User: The target is the DUF3848 domain-containing protein from Agathobacter rectalis.

Target sequence: MDENVIEIKKQVRKVIELLEQRIILEPNRPILKTLYDRYMKAEEIISSNEDISKIMISGGCRAYLDAFSDYMNPLLGEMDKAEKMLSNLKK

Starting antibody Fv, with heavy (H:) and light (L:) chains each numbered sequentially: VH: QVQLQQSGAELMNPGASVKISCKSTGYTSGSYSFEWVKQRPGHGLEWMGEIYPKVGKINHNEKFKGKAIFTADASSNTAYMELSSLTSEDSAVYYCARAHRLREDREIYWGQGTLVTVSA VL: DVLMTQTPLSLPVSLGDQASISCRSSQTLKDGLGGTGLEWYLQKPGQSPKLLIYKASNRYSGVPDRVSGSGSGTDFTLKISRVEAEDLGVYYCFQNAHYPYTFGGGTKLEIK

Computed backbone of the complex, before any changes:
């Protein structure tokens, strides 16, 4: 397995866990579920060795900041890392 | 495979307290909850509340707030429910279940139930 | 609290019959996660409840396809196309869309 694919899979799983915890604490915020579904699909795509161009997590940090003002939140930082890893793989 | 084992039956005096355990063994993944359900003889099922051990979030049915206290130890995958000031209304079978409700596919595992009998 | 009303309370059948159980909620069961928070459980004497149907119509793992769920909004139905002995017991509908979560009163499926 490509080392870069292993790394982005780990990062995607990390975001998924943070989103789950956040949804448990804030269940009435639909944007959190939208982000969660995107990351779950991303993990499926990576695990199935599908075309990574199908991964649709880009723009998640912007969507988060449109809905929340806690820009120091660790969830936002981990999503940013995942989006950067994906951008590098698509090059 | 996931299995839930509850603590054994309890015969209690009125006014006492009892603590029921629910131990989950097997693979665990994600942010699961422990759910507690009451069933009195001749009655249906009644949801009491839940705890998410990883974040410490508790959701009570207000009917049982003050009667039931939920705790959990995430490192041992064990949930606890303590019933206080026992009366005959508390005589029931108490079920625990471990659930993960955010996944597309539902996951739920049930304990065998714990009979609590409060003497008259 | 969301009231869950099941009918009938008792449903006597012969083996091989079709069975239909109704559940009506006092409010729509759309949860904050975009799904329908309606489930069906079977409880046999001396046993824990067993999940049959989740999200109104999705069959849980290991549940035979003769057991099906349908409905939306506030009206839901569980159907068993050919009742077998293993289907006997008490059926509960359950909502997990709104806190506190609530069960219906139960429907006993029993032999005539």
């Amino acid at each position: 397995m490509d080392e870069n694919v292993i790394e982005i899979k780990k990062q995607v799983r990390k975001v998924i866990e943070l989103l789950e915890q956040r949804i448990i604490l804030e269940p009435n915020r639909p944007i959190l579920k939208t982000l969660y579904d995107r990351y779950m699909k991303a993990e499926e795509i990576i695990s199935s060795n599908e075309d990574i161009s199908k991964i649709m997590i880009s723009g998640g940090c912007r969507a988060y900041l449109d809905a929340f003002s806690d820009y120091m939140n660790p969830l936002l930082g981990e999503m940013d890392k995942a989006e950067k890893m994906l951008s590098n793989l698509k090059k | 495979q996931v299995q839930l084992q509850q603590s054994g039956a309890e015969l209690m005096n009125p006014g006492a307290s009892v603590k029921i355990s629910c131990k989950s063994t097997g693979y665990t993944s994600g942010s699961y909850s422990f759910e507690w359900v009451k069933q009195r003889p001749g009655h249906g099922l009644e949801w009491m509340g839940e705890i998410y051990p990883k974040v410490g979030k508790i959701n009570h049915n207000e009917k049982f707030k003050g009667k039931a206290i939920f705790t959990a130890d995430a490192s041992s995958n064990t949930a606890y429910m303590e019933l206080s000031s026992l009366t005959s209304e508390d005589s029931a079978v108490y079920y625990c279940a471990r659930a993960h409700r955010l996944r597309e596919d539902r996951e739920i595992y049930w304990g065998q139930g714990t009979l609590v009998t409060v003497s008259a | 609290d969301v009231l869950m009303t099941q009918t009938p309370l008792s449903l006597p059948v012969s083996l091989g019959d079709q069975a239909s159980i109704s559940c009506r909620s006092s409010q729509t069961l759309k949860d904050g996660l975009g799904g329908t928070g309606l489930e069906w459980y079977l409880q046999k004497p001396g046993q824990s409840p067993k999940l049959l149907i989740y999200k109104a119509s999705n069959r849980y793992s290991g549940v035979p396809d003769r057991v099906s769920g349908s409905g939306s909004g506030t009206d839901f139905t569980l159907k068993i196309s050919r009742v077998e002995a293993e289907d006997l017991g008490v059926y509960y509908c359950f909502q997990n869309a709104h806190y506190p979560y609530t069960f219906g009163g139960g429907t006993k499926l029993e032999i005539k």

Advisor: All structures and mutation effects here are computational predictions, not measurements.

User: The first variant combines H:Ser31Lys, H:Lys57Gln, H:Arg103Asn and L:Leu33Ile. The H:Ser31 backbone hydrogen-bonds to target Glu20, and H:Lys57 rests against target Ile24 and Leu25. H:Arg103 grazes target Tyr36, and L:Leu33 grazes target Ile23 and Lys33. Does this set gain affinity?

Advisor: No, predicted affinity falls sharply, and the starting design remains the current lead. No reliable binding mode emerges, and with four simultaneous mutations, none can be singled out as the cause.

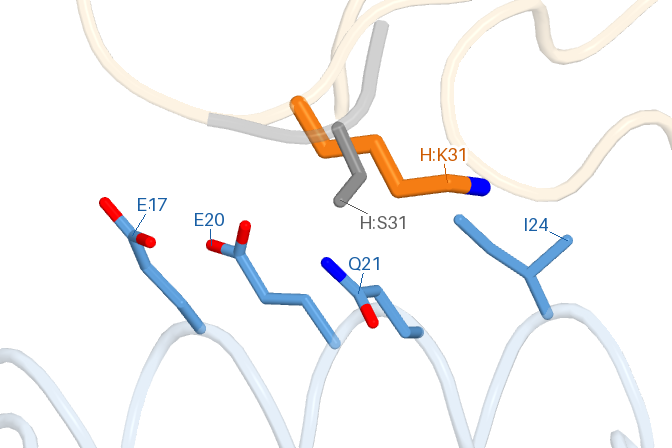
H:Ser31Lys overlaid on the starting pose near target Glu20 and Ile24, with the old side chain gray, the new one orange and target residues blue. In every panel, a dashed line is a polar contact in that particular model; the text counts only contacts that most of the models share.

User: In CDR-L1, L:Gly32 just brushes target Pro27. Could L:Gly32Ser give a tighter hold?

Advisor: No, the predicted hold stays similar, so the lead is unchanged. Serine brushes target Pro27 and Asn28, contacts probably too slight to matter.

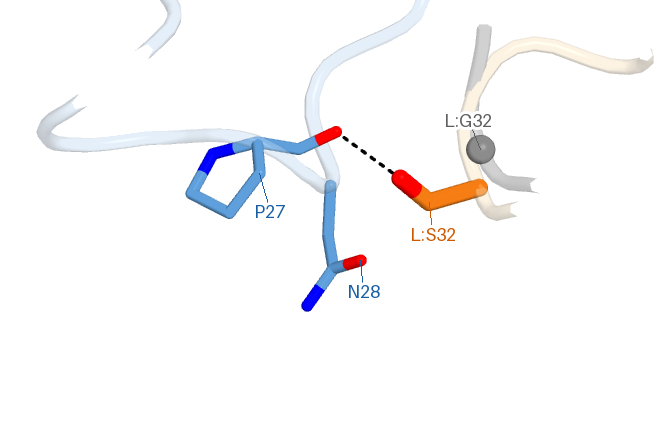
L:Gly32Ser beside target Pro27 and Asn28.

User: H:Glu104, in CDR-H3, has no lasting contact with the target. Does H:Glu104Arg outperform the current lead?

Advisor: No, they are predicted to perform alike, and the mutation is left behind. The new arginine forms a salt bridge with target Glu44, and H:Arg103 forms one with target Glu20, but H:Leu102 loses its packing on target Tyr36. The gains and loss may cancel, and exposed salt bridges often add little because water competes for the charges.

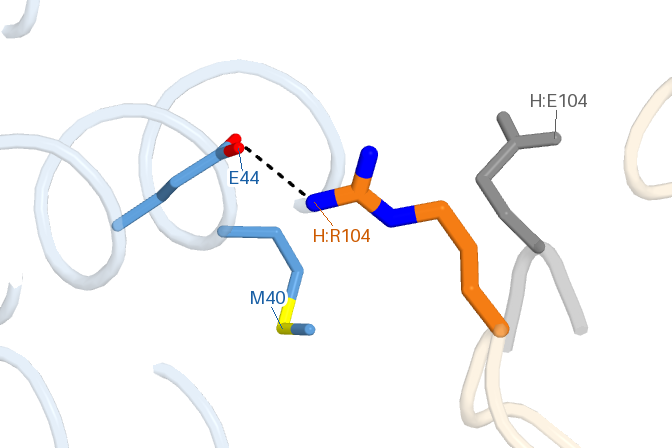
H:Glu104Arg with target Met40 and Glu44.

User: Back in CDR-H1, H:Ser31 has that backbone hydrogen bond to target Glu20. Does H:Ser31Ile enhance binding?

Advisor: No, it greatly reduces predicted binding and is not adopted. The complex has no dependable arrangement. A backbone bond does not need serine itself, so perhaps the bulkier, branched side chain fits poorly with the loop as it sits in this design.

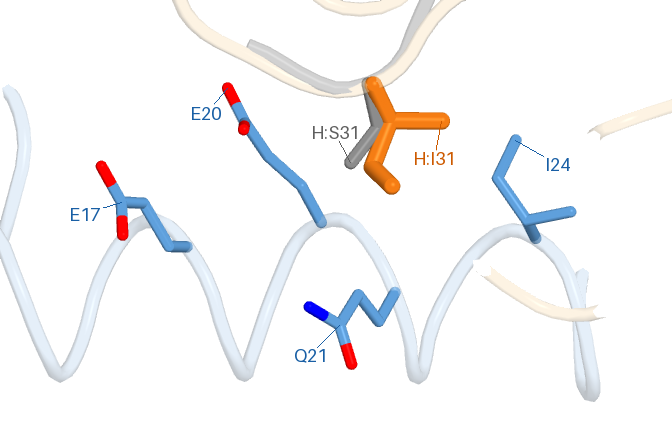
H:Ser31Ile near target Glu17, Glu20, Gln21 and Ile24.

User: L:Leu33, in CDR-L1, lightly touches target Ile23 and Lys33. What's L:Leu33Pro likely to do to binding?

Advisor: Likely nothing, so the lead stands. Proline makes no persistent contact, while H:Arg103 comes near the like-charged target Arg13. The leucine's glancing contacts appear dispensable here.

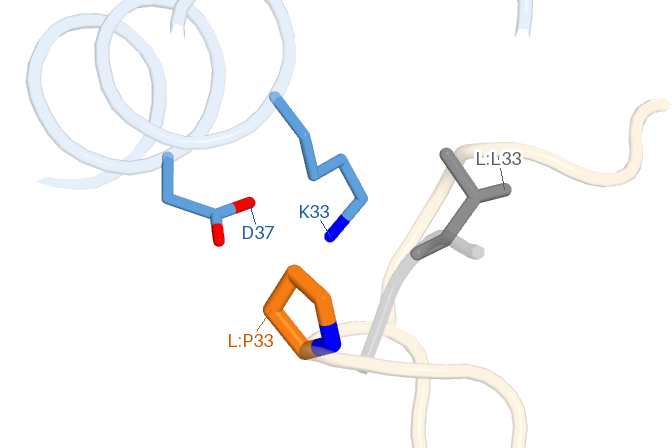
L:Leu33Pro near target Lys33 and Asp37, with the old binder overlaid on the new pose.

User: H:Val55, in CDR-H2, packs against target Gln21 and Leu25. Is H:Val55Asp a gain-of-affinity substitution?

Advisor: No, predicted affinity drops steeply, and valine stays. The variant cannot be placed on the target with confidence. Aspartate probably suits this spot poorly because a charge pressed against leucine gives up water without gaining a partner.

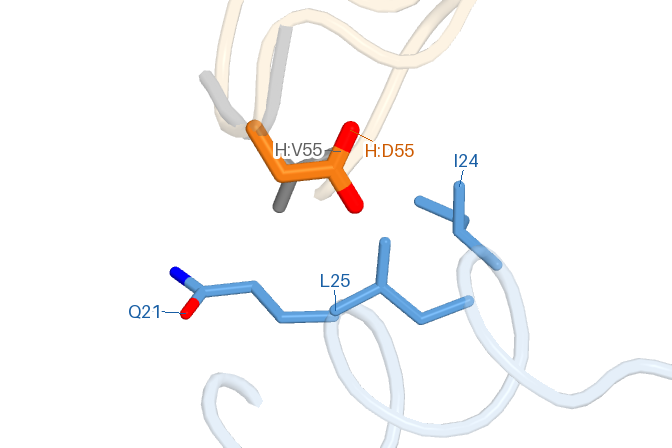
H:Val55Asp overlaid on the starting pose beside target Gln21, Ile24 and Leu25.

User: Nearby, H:Lys57 lies against target Ile24 and Leu25. Could H:Lys57Arg tighten the hold?

Advisor: No, the predicted hold is far looser, with no trustworthy pose, so lysine stays. Both residues are positive, which suggests that shape matters. Lysine's slender hydrocarbon stem may fit this nonpolar patch in a way that arginine, with its broad guanidinium group, cannot.

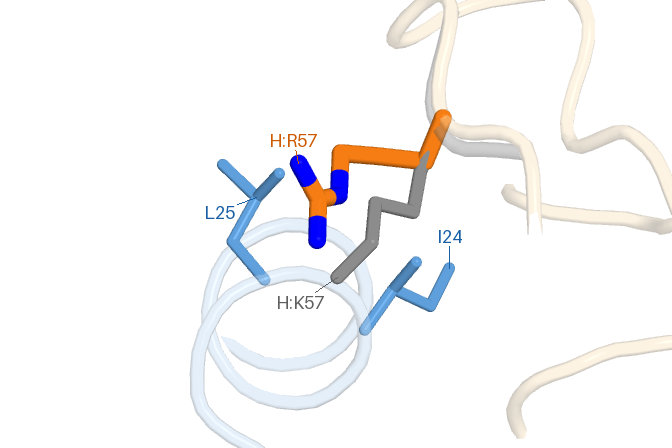
H:Lys57Arg overlaid on the starting pose beside target Ile24 and Leu25.

User: H:Ser31Arg puts a positive side chain where the serine's backbone bonds to target Glu20. Does it outperform the current lead?

Advisor: No, it is predicted to underperform badly and is dropped. No convincing complex forms, despite the nearby acid. Lysine, isoleucine and arginine have now each appeared here in much weaker variants, suggesting that the starting pose has little room at this position.

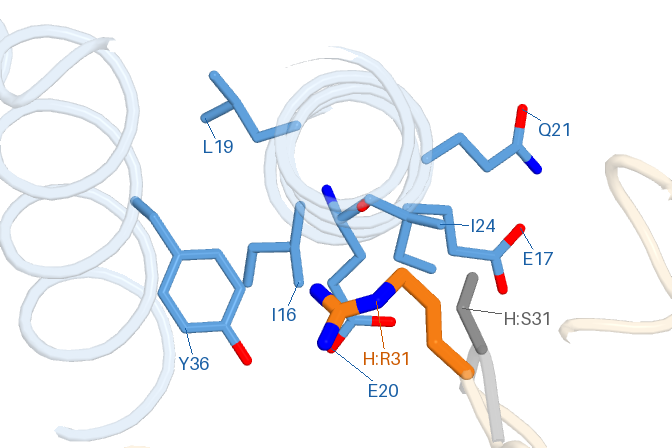
H:Ser31Arg overlaid on the starting pose near target Glu17, Glu20, Ile24 and Tyr36.

User: H:Tyr52, in CDR-H2, packs against target Ile24. Does H:Tyr52Phe enhance binding?

Advisor: No, predicted binding is essentially unaltered, and the lead keeps tyrosine. Phenylalanine makes the same contact, so the ring probably does the work and the hydroxyl adds little.

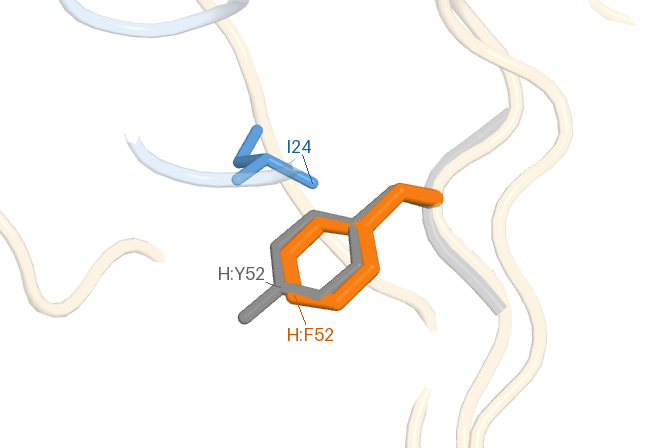
H:Tyr52Phe against target Ile24.

User: Next come H:Val55Ala, H:His100Lys, H:Leu102Ile and L:Leu33Asp together. H:Val55 meets target Gln21 and Leu25, and L:Leu33 skims target Ile23 and Lys33. In CDR-H3, H:His100 hydrogen-bonds to target Glu20, and H:Leu102 packs against target Glu20, Ile23 and Tyr36. What are these likely to do?

Advisor: Likely diminish binding severely, so none is kept. There is no reliable pose to inspect. Shrinking the valine and reshaping the leucine could both spoil packing, but the four effects cannot be separated.

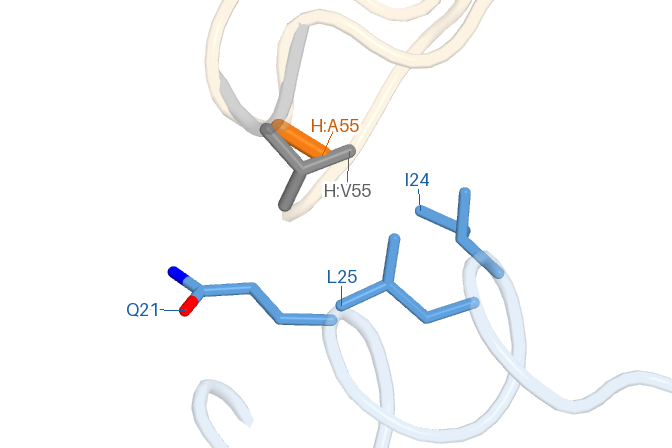
H:Val55Ala overlaid on the starting pose beside target Gln21, Ile24 and Leu25.

User: Another variant combines H:Ser29Arg, H:Ser31Ile, H:Asp105Ile and L:Gly32Ser. H:Ser29 in CDR-H1 and H:Asp105 in CDR-H3 have no stable target contacts. H:Ser31 bonds to target Glu20, and L:Gly32 brushes target Pro27. Does this set gain affinity?

Advisor: Yes, predicted affinity improves greatly, and this becomes the current lead with all four mutations.

The binder shifts on the target. H:Arg29 forms a salt bridge with target Glu43 and packs against target Arg13 despite their like charges. H:Ile31 nestles against target Glu20, Ile23, Ile24 and Tyr36. H:Ile105 makes no lasting contact, and L:Ser32 only grazes target Asn28.

Target Glu20 loses its packing with H:Leu102 but gains a hydrogen bond from the H:Gly30 backbone and a salt bridge with H:Lys54. H:Lys57 now hydrogen-bonds to the backbone of target Ile24.

Alone, H:Ser31Ile is strongly unfavorable and L:Gly32Ser is neutral. The shifted pose may make room for isoleucine on a largely nonpolar surface, but the credit belongs to the combination.

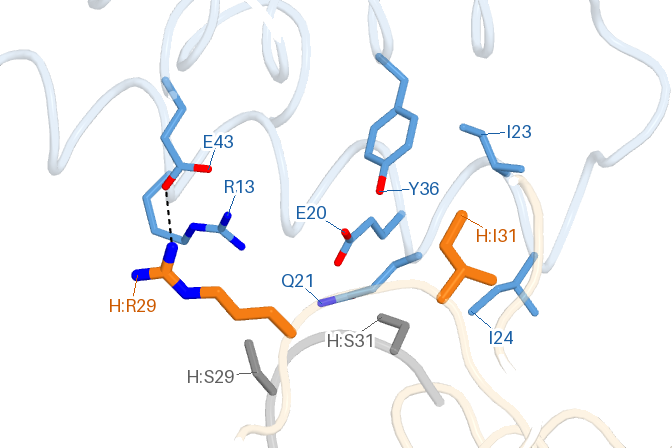
H:Ser31Ile and H:Ser29Arg with target Arg13, Glu20, Ile23, Ile24, Tyr36 and Glu43.

User: Now take H:Arg29Leu, H:Ile31Ser, H:Arg106Ala and L:Lys30Leu. H:Arg29 meets target Arg13 and Glu43, and H:Ile31 packs against target Glu20, Ile23, Ile24 and Tyr36. H:Arg106 in CDR-H3 and L:Lys30 in CDR-L1 have no steady partners on the target. Could these give a tighter hold?

Advisor: No, the predicted hold is looser, and the lead is retained. The pose moves again. H:Leu29 merely grazes target Glu17, H:Ser31 recovers its backbone bond to target Glu20, and the other two new residues make no lasting contact.

H:Lys54 switches from target Glu20 to Glu17, H:Gly30 loses its bond, and H:Val55 leaves target Ile24, while H:Leu102 gains packing on target Glu20 and Ile24. Losing the arginine's salt bridge and the isoleucine's packing plausibly explains the decline, though neither is isolated.

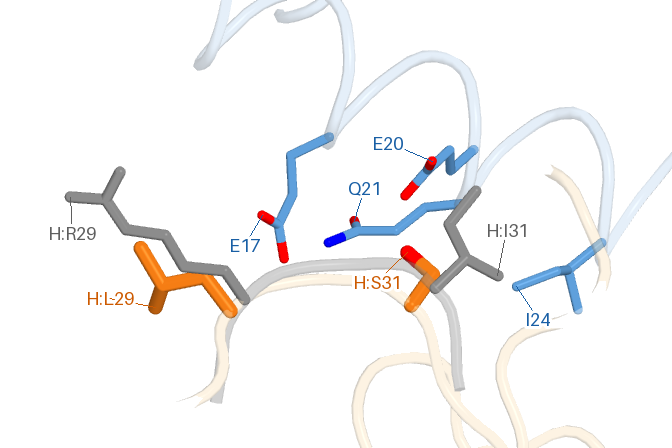
H:Ile31Ser and H:Arg29Leu near target Glu17, Glu20 and Ile24, with the old binder overlaid on the new pose.

User: In the current lead, H:Arg103 of CDR-H3 has no consistent target contact. Does H:Arg103Gly outperform that lead?

Advisor: No, it is predicted to underperform by a wide margin, so arginine stays. Glycine makes no steady contact either, leaving the loss unexplained by contacts. Its flexibility may unsettle the loop that carries H:Leu102.

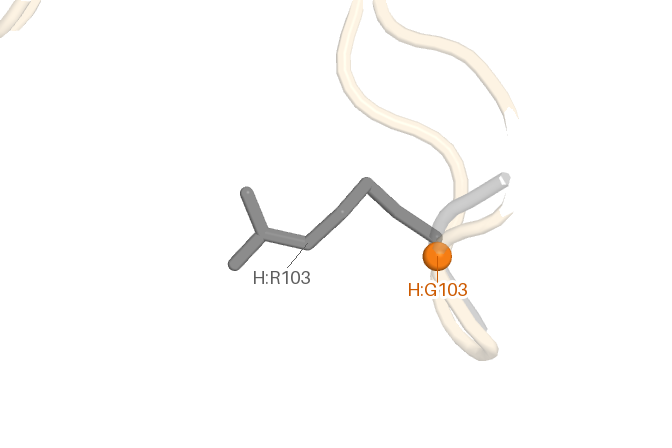
H:Arg103Gly, with no target residue close enough to draw.

User: L:Lys30 also has no steady target contact. Does L:Lys30Ile enhance binding?

Advisor: No, predicted binding is about the same, and the lead is unchanged. Isoleucine does not engage the target either, which probably explains why removing the charge matters so little.

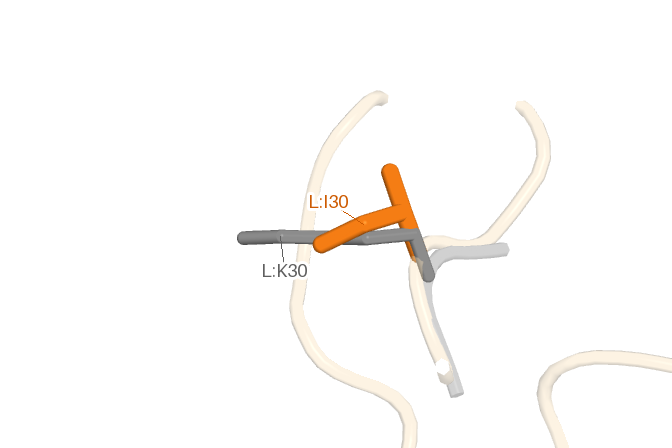
L:Lys30Ile, with no target residue close enough to draw.

User: H:Arg106 likewise makes no lasting contact with the target. What's H:Arg106Pro likely to do?

Advisor: Likely enhance binding, and this variant becomes the current lead. Proline has no steady contact itself, but the pose shifts. H:Ile31 gains a backbone hydrogen bond to target Glu20 and trades packing on target Ile23 for Gln21. H:Lys54 also settles against target Gln21, and both it and H:Gly30 give up their bonds to target Glu20. The benefit is presumably indirect, perhaps because proline restricts CDR-H3 to a favorable shape.

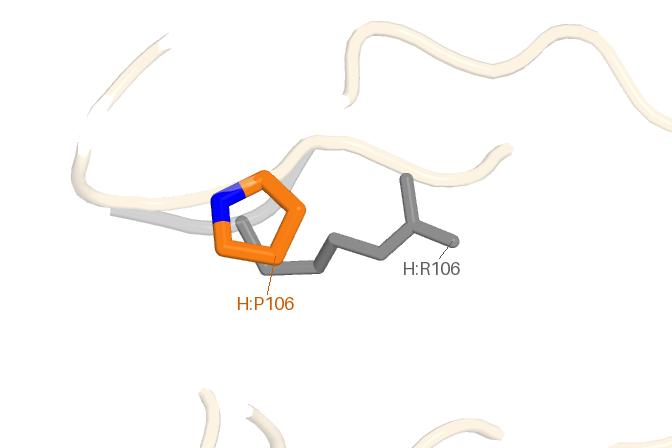
H:Arg106Pro with the old binder overlaid on the new pose, and no target residue close enough to draw.

User: Consider H:Ile31Leu, H:Leu102Ala, H:Arg103Lys and L:Leu33Thr together. H:Ile31 bonds to target Glu20 and packs against it, Gln21 and Ile24. H:Leu102 covers target Glu20, Ile23 and Ile24. H:Arg103 now forms a salt bridge with target Glu20 and leans on target Met40, while L:Leu33 rests on target Lys33. Does this set gain affinity?

Advisor: No, predicted affinity falls sharply, and none of these is carried forward. No credible pose remains. Cutting H:Leu102 back to alanine could leave a gap over the target's isoleucines, although any of the four may contribute.

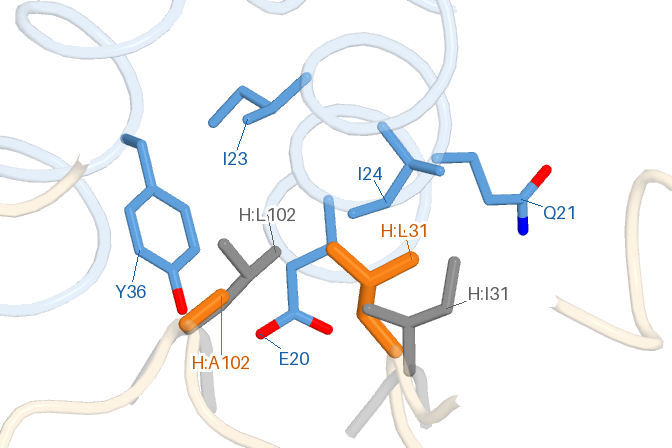
H:Ile31Leu and H:Leu102Ala overlaid on the lead's pose near target Glu20, Ile23 and Ile24.

User: Could H:Arg103Ile, replacing the arginine that contacts target Glu20 and Met40, give a tighter hold?

Advisor: No, the predicted hold stays similar, so the lead keeps arginine. Isoleucine only skims target Tyr36 and Met40, but H:His100 gains a hydrogen bond to target Glu20 and H:Leu102 gains packing on target Tyr36. These may offset the lost salt bridge. Given the glycine result in the previous lead, having a substantial side chain here may matter more than its charge.

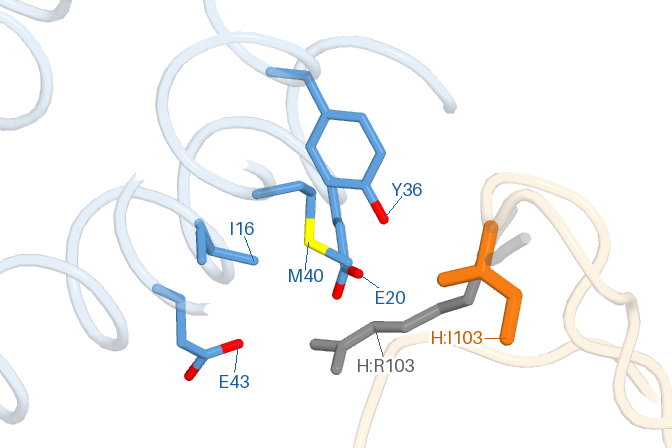
H:Arg103Ile near target Glu20, Tyr36 and Met40.

User: Which design comes out best overall?

Advisor: The one carrying H:Ser29Arg, H:Ser31Ile, H:Asp105Ile, H:Arg106Pro and L:Gly32Ser. It is predicted to bind far better than the start, though its modelled interface is only moderately confident.

Final sequence: VH: QVQLQQSGAELMNPGASVKISCKSTGYTRGIYSFEWVKQRPGHGLEWMGEIYPKVGKINHNEKFKGKAIFTADASSNTAYMELSSLTSEDSAVYYCARAHRLREIPEIYWGQGTLVTVSA VL: DVLMTQTPLSLPVSLGDQASISCRSSQTLKDSLGGTGLEWYLQKPGQSPKLLIYKASNRYSGVPDRVSGSGSGTDFTLKISRVEAEDLGVYYCFQNAHYPYTFGGGTKLEIK

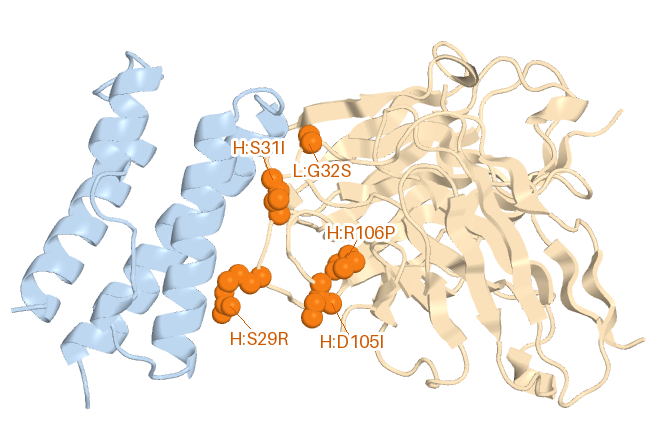
The final complex, with the target pale blue, the binder pale orange and side chains that differ from the start shown as orange spheres.

User: What does this target want from a binder?

Advisor: The predictions favor heavy-chain packing along the target helix bearing Glu20, Gln21, Ile23, Ile24 and Leu25. That means an aromatic ring at H:52, a compact nonpolar valine at H:55, lysine at H:57 and leucine at H:102, though that leucine is never mutated alone. They favor a polar partner for target Glu20, supplied in the final design by the H:Ile31 backbone and H:Arg103.

Isoleucine at H:31 is favored only in combination, in designs where H:Arg29 also reaches target Glu43. Proline at H:106 appears to help by shaping the loop, while single mutations in CDR-L1 make little difference.

The predictions argue against aspartate at H:55, arginine at H:57, glycine at H:103 and enlarging H:31 on its own in the starting design. They also suggest that extra salt bridges alone may bring no gain, and that a residue without target contacts is not necessarily free to change.